Engineer: A glutamate on one helix of the target, a Phytophthora DUF6818 domain-containing protein, hydrogen-bonds to the CDR2 backbone of our starting nanobody.

The target sequence is: MVQRGRRAGYHNYSVNEQMLLCTVAAEVKPLGRNMWEEVALEYNSRRGRSWLERDYDSLRRKFRNLYGKTKPTGNNDGFPPKLRPIALAHEVQYAIEMKGGAHVA

The starting binder is: QVQLVESGGGLVQAGGSLRLSCAASGSISSITLMGWYRQAPGKERELVAAILFLGTTNYADSVKGRFTISRDNAKNTVYLQMNSLKPEDTAVYYCNFQDLGLEPPAGKTYDYWGKGTPVTVSS

In silico complex, binder last:
């Protein structure tokens, strides 16, 4: 019997999947659906062999979920591994906003 | 396979400055987090500063305003500029790199630690 607490990866993102998502999003800095499709292509080309393929909507929603959490602060270990994707998502979102012309001068 | 080479430590008078460097060599995928930690004798290792992929920083309260972390992604190098040093900053300083490993087994993230560089601040 397969134990499926959070499903066999379909709905759950591991910490390493979250890290890849944030890394790819940092590289692409997506501003809309077409660019999130670019994130999905790159994510899936770099995902681990046992990881599930993710579509752009799943990746975008997961990124929004990470960014929506409180930005972590450091502690004795800096950023604990489970909090690193959240911290990265905040950094990436700021960079996306700068690319999108939130810059005023 | 990845080696971290720390430099810049040593003996300095209180009020002085030191600049630590830590460079990665070897096969590296994507370094998403770099940081400096320190450990004084008889104490637990503590965060000094951390810096994320795009440059967002985090500092221990005890060093805010005196220490500055920076990174050079092209050289896979992290720096710690330590100003206004106090005897309480005396410790062995360790660098830490988090590399996103994309090779099997899937899902591994590699944490690398330097061997440490001693810093002594005399009064």
């Amino acid at each position: 019997m397969v134990q499926r607490g959070r499903r066999a990866g379909y709905h759950n993102y591991s910490v390493n999947e979250q890290m890849l998502l944030c890394t790819v999003a940092a590289e692409v800095k997506p501003l809309g659906r077409n660019m999130w499709e670019e994130v999905a292509l790159e994510y899936n080309s770099r995902r681990g062999r046992s990881w599930l393929e993710r579509d752009y909507d799943s990746l975008r929603r997961k990124f929004r979920n990470l960014y929506g959490k409180t930005k972590p602060t450091g502690n004795n270990d800096g950023f604990p591994p489970k909090l690193r994707p959240i911290a990265l998502a905040h950094e990436v979102q700021y960079a996306i906003e700068m690319k999108g012309g939130a810059h005023v001068a | 396979q990845v080696q971290l080479v720390e430099s810049g430590g040593g003996l300095v008078q209180a009020g002085g400055s030191l600049r630590l460097s830590c460079a990665a060599s070897g096969s590296i995928s994507s370094i998403t987090l770099m940081g400096w930690y320190r450990q004084a004798p008889g104490k637990e290792r503590e965060l000094v500063a951390a810096i994320l992929f795009l440059g967002t920083t985090n500092y221990a309260d005890s060093v805010k305003g005196r220490f500055t972390i920076s990174r050079d992604n092209a050289k896979n190098t992290v720096y710690l500029q330590m100003n206004s040093l106090k005897p309480e900053d005396t410790a062995v300083y360790y660098c830490n790199f988090q590399d996103l490993g994309l090779e099997p087994p899937a899902g591994k993230t590699y944490d690398y630690w330097g061997k440490g560089t001693p810093v002594t601040v005399s009064s």

Analyst: Every structure and outcome here is a computed prediction, and none has been tested experimentally.

Engineer: What happens when the binder takes F53D, N58Q and Q98W?

Analyst: Predicted affinity decreases sharply, so the starting design remains the current lead. Originally, binder F53 touches target A26 and bonds through its backbone to target E91, N58 rests on target G74, and Q98 hydrogen-bonds to target R84. The variant has no reliable placement, so its contacts cannot show which substitution is responsible.

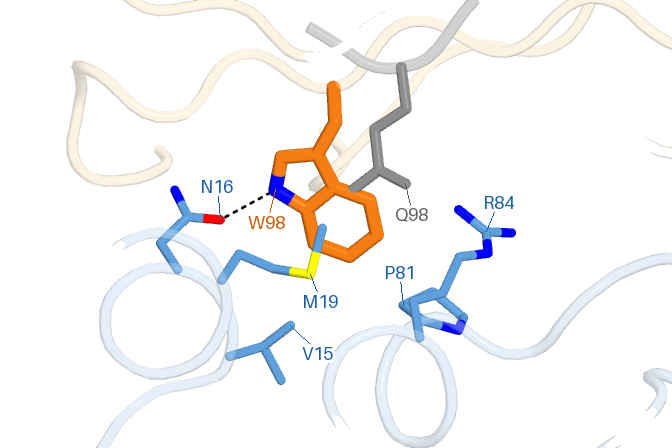
Q98W is shown with target N16, M19 and R84, with the old side chain gray, the new one orange and the target's residues blue. The close-ups each come from a single predicted structure, whose polar contacts are dashed; the discussion ignores those that don't recur across predictions.

Engineer: And T32S with D111I?

Analyst: The predicted effect is neutral, and neither is kept. In CDR1, the smaller serine loses threonine's packing against target M19 and L88. In CDR3, isoleucine gives up aspartate's salt bridge to target R84. Those contacts appear dispensable in this design.

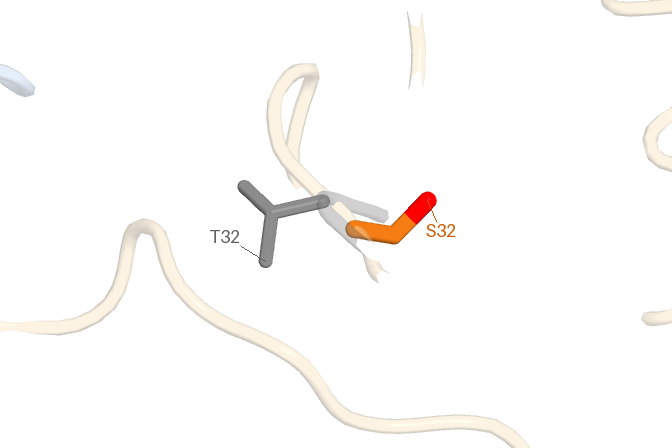
T32S is shown with the old binder laid onto the new pose and no target residue near enough to draw.

Engineer: What about L54G in CDR2 and P104R in CDR3?

Analyst: They are predicted to impair binding and are dropped. Binder L54 packs against target E91 and bonds to it through the backbone, while P104 has no stable partner. The variant's position is uncertain. Adding glycine and removing proline could each make a loop too flexible.

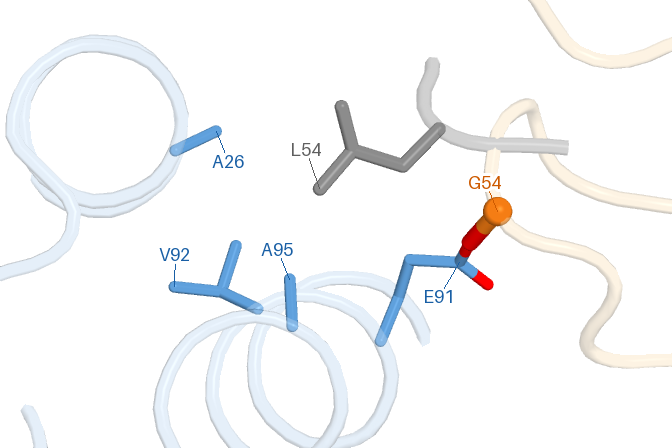
L54G appears beside target A26, E91, V92 and A95.

Engineer: How do L33I and N58R fare?

Analyst: The modelled interaction gets stronger, making this the current lead. In CDR1, I33 covers target F79 and R84 as leucine did. In CDR2, R58 lies against target T73 instead of G74, while framework L47 loses touch with target N75 and N76. Arginine's reach may suit this target loop, though the two substitutions cannot be credited separately.

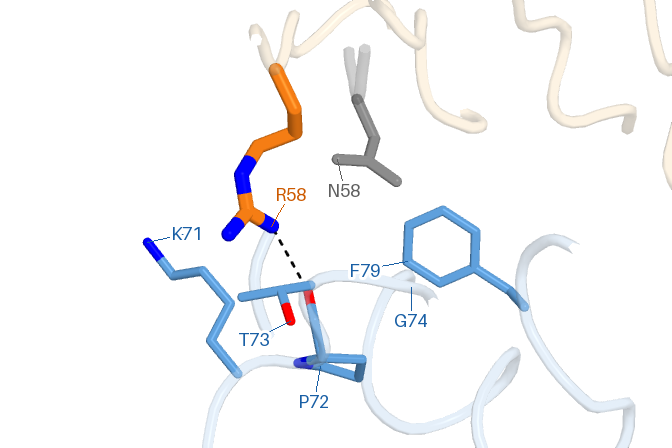
N58R is drawn with target K71, P72, T73, G74 and F79.

Engineer: The next step puts Q98E, G101K and L102F into CDR3. What follows?

Analyst: Predicted affinity increases, and all three carry forward. Binder E98 turns a packing contact with target R84 into a salt bridge. Where L102 only grazed target L20 and T23, F102 settles against N16, L20 and W51. K101 brushes target T23, E27 and R46, where glycine had no stable contact. Charge pairing and a larger hydrophobic surface plausibly help, although the whole binder also shifts.

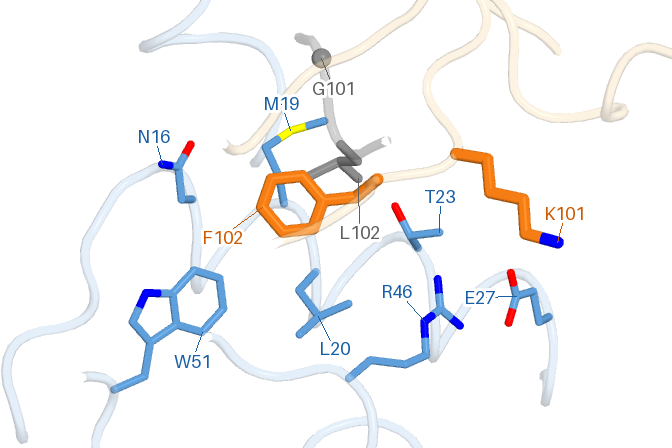
L102F and G101K are shown among target N16, L20, T23, E27, R46 and W51.

Engineer: What do F102P and G107E do in that same loop?

Analyst: Their predicted effect is negative, so the current lead stands. Binder P102 contacts target M19 and L20 but gives up N16 and W51. E107 hydrogen-bonds to target W51, whereas glycine only skimmed N16, and binder F53 loses its backbone bond to target E91. The new contacts may not make up for the missing aromatic ring.

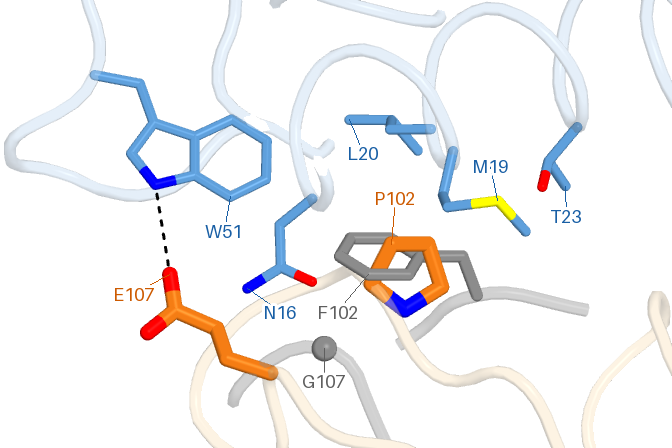
F102P and G107E appear with target N16, M19, L20 and W51.

Engineer: Suppose F53Y, T56G and L100E go in together?

Analyst: The modelled interaction gets much weaker, and the set is discarded. The variant has no dependable pose. In the current lead, binder F53 lies against target L88 and E91, T56 hydrogen-bonds to target K71 and E91, and L100 covers target R84 and L88. Deleting threonine's hydroxyl or placing a charge beside target L88 could each be costly.

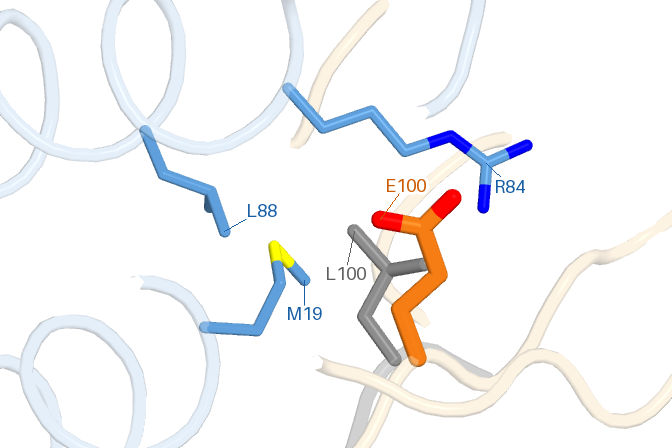
L100E is shown near target M19, R84 and L88, with the variant laid onto the earlier design's pose.

Engineer: What comes of R58T with F102M?

Analyst: Predicted affinity decreases, so both are left behind. Binder R58 by now hydrogen-bonds to the backbone of target P72, whereas threonine bonds to that of T73 and N75. M102 retains target N16 but loses L20 and W51, suggesting that a flexible chain covers this patch less well than a ring.

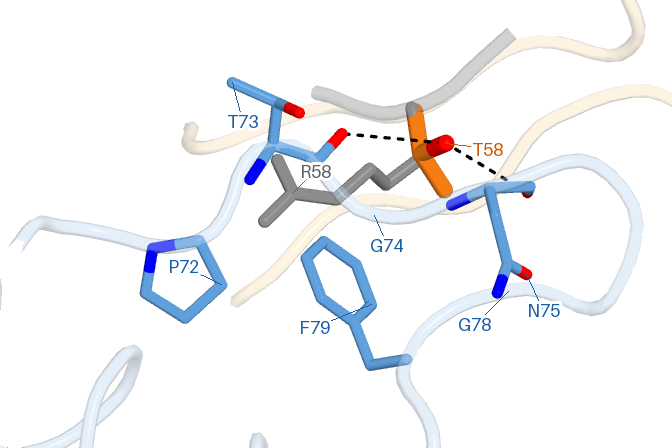
R58T is drawn beside target P72, T73, G74, N75 and F79.

Engineer: And L54R with T57V, both in CDR2?

Analyst: This pair is predicted to impair binding and is not adopted. Binder R54 preserves leucine's contacts with target E91 and adds Y94, while position 57 has no stable contact either way. Elsewhere, binder I33 parts from target R84 and binder L52 from target L88, losses that may outweigh the gains.

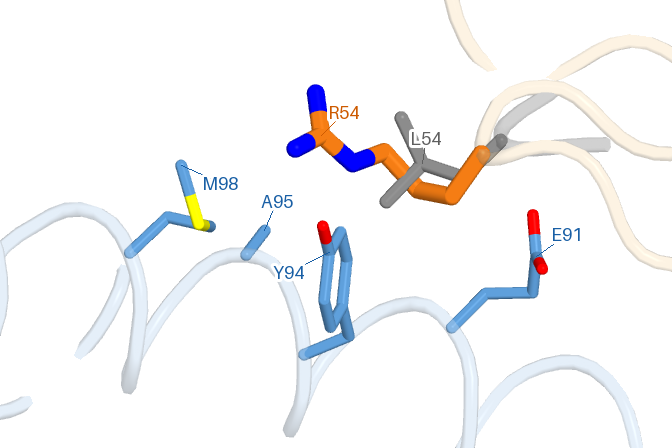
L54R appears with target E91, Y94, A95 and M98.

Engineer: What if F53Y is paired with P105R?

Analyst: The predicted effect is positive, and both enter the current lead. In CDR3, P105 had no stable partner, but arginine hydrogen-bonds to the backbone of target S45 and R47. Binder Y53 stays on target L88 while losing phenylalanine's contacts with E91. Arginine is well suited to bonding with backbone carbonyls, which may explain the gain, but its contribution is not isolated.

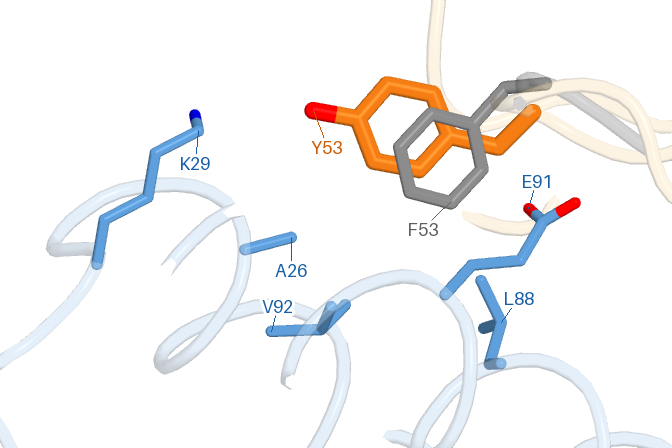
F53Y is shown among target A26, K29, L88, E91 and V92.

Engineer: How about two tyrosines, L54Y and R58Y?

Analyst: The modelled interaction gets weaker, and neither stays. Binder Y54 extends from target E91 onto Y94 and A95, while Y58 exchanges arginine's bond to the target P72 backbone for one to N75. Binder I33 also loses target R84, and Y53 loses target L88. The rings may gain local contact at their neighbours' expense.

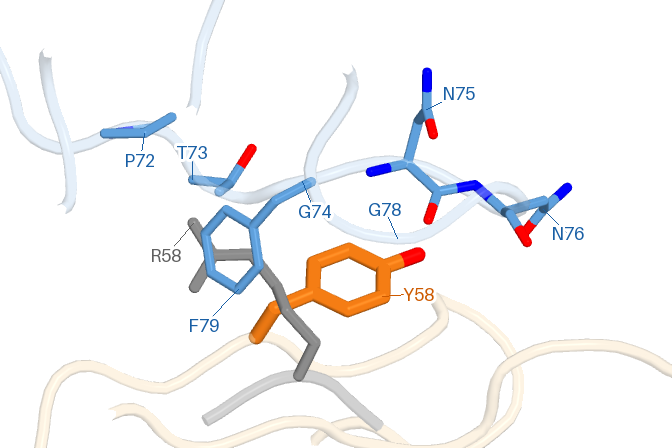
R58Y is drawn with target P72, T73, G74, N75 and F79.

Engineer: What is the outcome of L52E, Y59V and R105L?

Analyst: Predicted affinity decreases steeply, so the current lead holds. No trustworthy pose emerges. Binder L52 normally nestles against target F79, A87 and E91, where glutamate would presumably face both hydrophobic surface and a like charge. Leucine cannot reproduce R105's side-chain hydrogen bonds, and binder Y59 only skims target N75 and N76 to begin with.

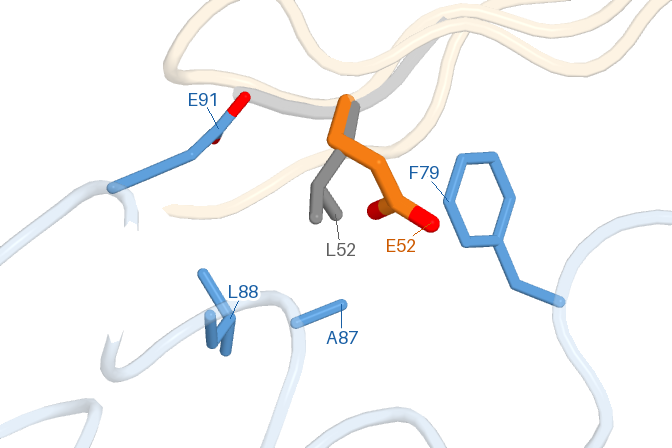
L52E is shown near target F79, A87, L88 and E91, with the variant laid onto the earlier design's pose.

Engineer: And T56S together with R58W?

Analyst: The predicted effect is negative, and the pair is dropped. Binder S56 keeps threonine's hydrogen bonds to target K71 and E91 but leaves F79. W58 spreads over the target loop and reaches A87, yet lacks arginine's bond to the P72 backbone. Threonine and tyrosine lacked it too, which hints that it matters.

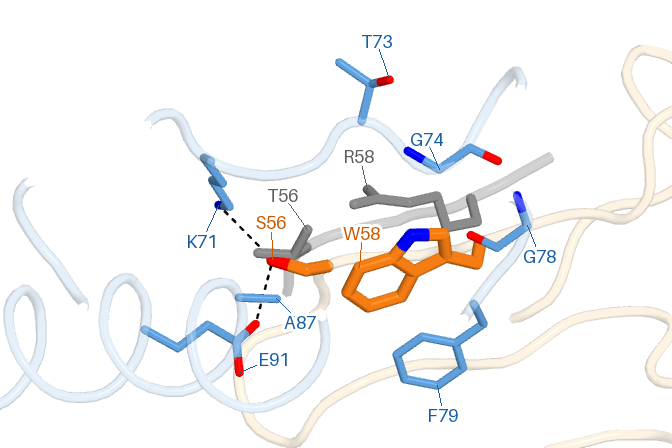
R58W and T56S appear with target K71, G74, F79, A87 and E91.

Engineer: What do the neighbouring substitutions L54I and G55R bring?

Analyst: They are predicted to improve binding and join the current lead. Both positions keep their backbone bonds to target E91. The side chain at 54 moves from target E91 onto Y94 and A95, and R55 adds contact with Y94 that glycine lacked. Binder Y53 also gains target E91, V92 and A95. Fuller coverage of this helix is a likely reason.

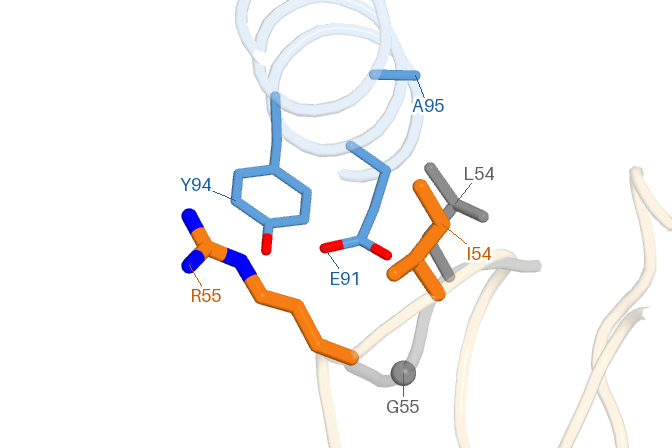
L54I and G55R are drawn beside target E91, Y94 and A95.

Engineer: Then what about R55Y, Y59Q and E103Q?

Analyst: The modelled interaction weakens, so none is retained. Binder Y55 still meets target E91 and Y94, and position 59 remains peripheral. Neutral Q103 escapes glutamate's proximity to the like-charged target E27 but forfeits its salt bridge with target R46. That loss may contribute, as may binder Y53 leaving target A26 and A95.

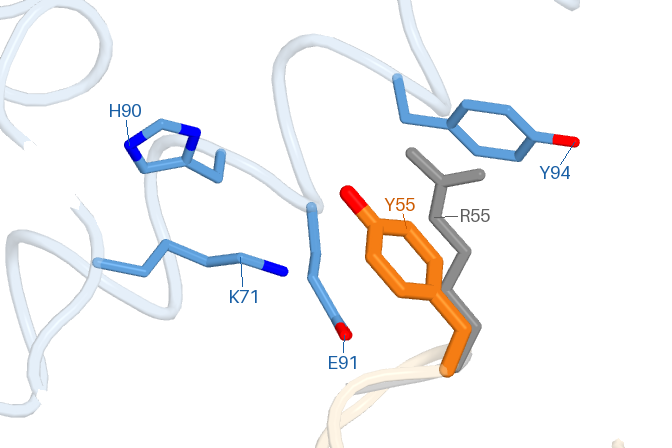
R55Y is shown with target K71, H90, E91 and Y94.

Engineer: How does the design respond to Y53L and R105A?

Analyst: Its predicted affinity decreases, and the current lead is unchanged. Binder L53 holds target L88 and E91 but misses A26, V92 and A95, which tyrosine reaches. A105 loses the bonds to the target S45 and R47 backbone, and binder K101 loses a salt bridge to target E27. Both replacements seem too short for their sites.

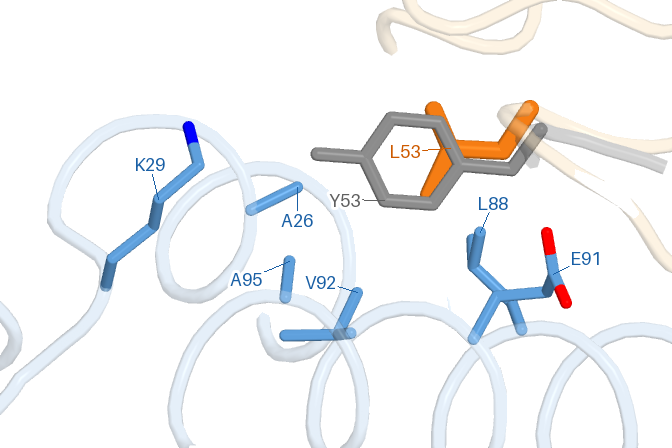
Y53L appears among target A26, L88, E91, V92 and A95.

Engineer: And I54R with Y59L?

Analyst: This step is predicted to impair binding and is set aside. Binder R54 only grazes target E91, losing isoleucine's backbone bond there and its packing against Y94 and A95. Position 59 stays marginal near target N76, while binder Y53 slips off target A26 and A95. A compact hydrophobic residue probably fits position 54 better.

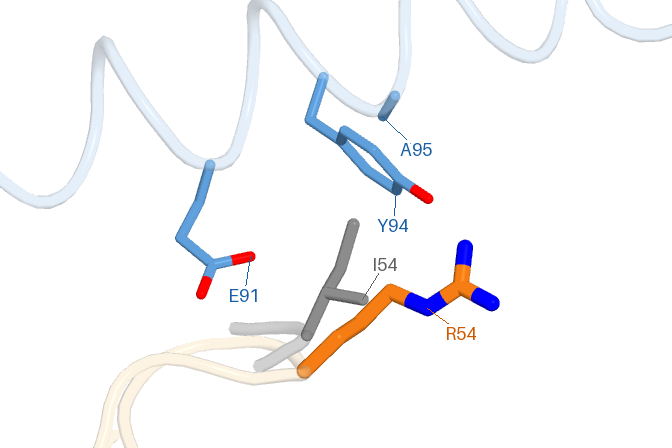
I54R is drawn with target E91, Y94 and A95.

Engineer: What happens with I33W and I54L?

Analyst: The predicted effect is negative, so both isoleucines remain. The binder docks differently, with W33 against target K29 and K99 instead of F79, and L54 against target E42 instead of E91, Y94 and A95. Since earlier designs accommodate L54, tryptophan's bulk is the likelier cause.

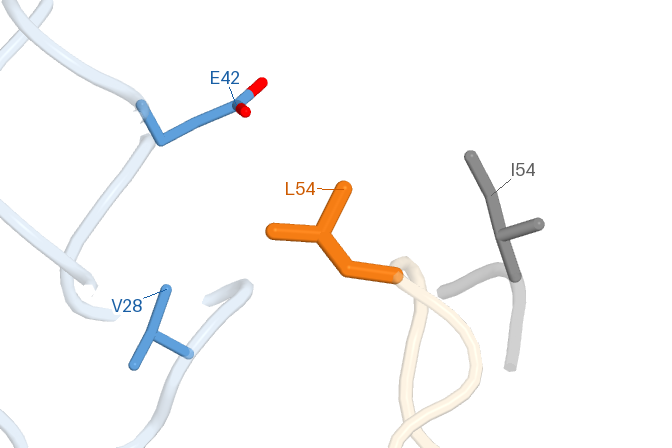
I54L is shown near target V28 and E42, with the old binder laid onto the new pose.

Engineer: What about I51A with T56S?

Analyst: Predicted affinity is essentially unchanged, and the current lead is kept. Binder position 51 hardly reaches target F79 with either side chain. S56 preserves threonine's contacts with target F79 and E91 but drops the hydrogen bond to K71, and binder Y53 loses target A95. Neither lost contact seems essential here.

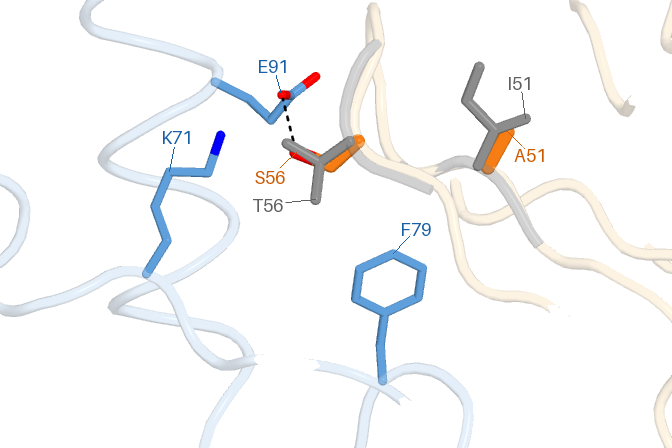
T56S and I51A appear beside target K71, F79 and E91.

Engineer: Which design comes out best overall?

Analyst: The one carrying L33I, F53Y, L54I, G55R, N58R, Q98E, G101K, L102F and P105R. Its modelled interaction is far stronger than the starting design's, and its interface is predicted with confidence.

Its sequence is: QVQLVESGGGLVQAGGSLRLSCAASGSISSITIMGWYRQAPGKERELVAAILYIRTTRYADSVKGRFTISRDNAKNTVYLQMNSLKPEDTAVYYCNFEDLKFEPRAGKTYDYWGKGTPVTVSS

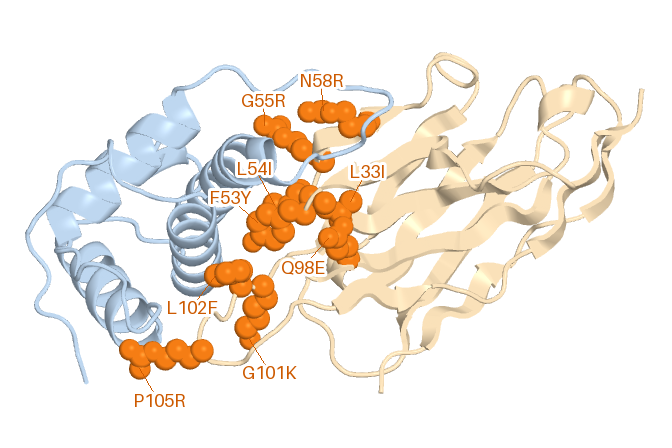
The whole final complex shows the target in pale blue, the binder in pale orange and side chains that differ from the start as orange spheres.

Engineer: So what does this target want from a binder?

Analyst: The predictions favor a CDR2 backbone hydrogen-bonded to target E91 and surrounded by close packing. That means binder I33 and L52 against target F79, an aromatic residue at 53 over target L88 and V92, and I54 with R55 at target Y94. A small hydroxyl side chain suits binder position 56, and arginine at 58 reaches the target P72 backbone.

In CDR3, they favor an aromatic ring at 102 against target L20 and W51, with complementary charges nearby: binder E98, K101 and E103 pair with target R84, E27 and R46, respectively. Arginine at 105 adds bonds to the target backbone.

Because the substitutions come in groups, individual preferences are inferences. With that caution, the predictions argue against acidic residues at binder positions 52, 53 and 100, glycine at 54 or 56, arginine at 54, tryptophan at 33, and giving up R58, F102 or R105.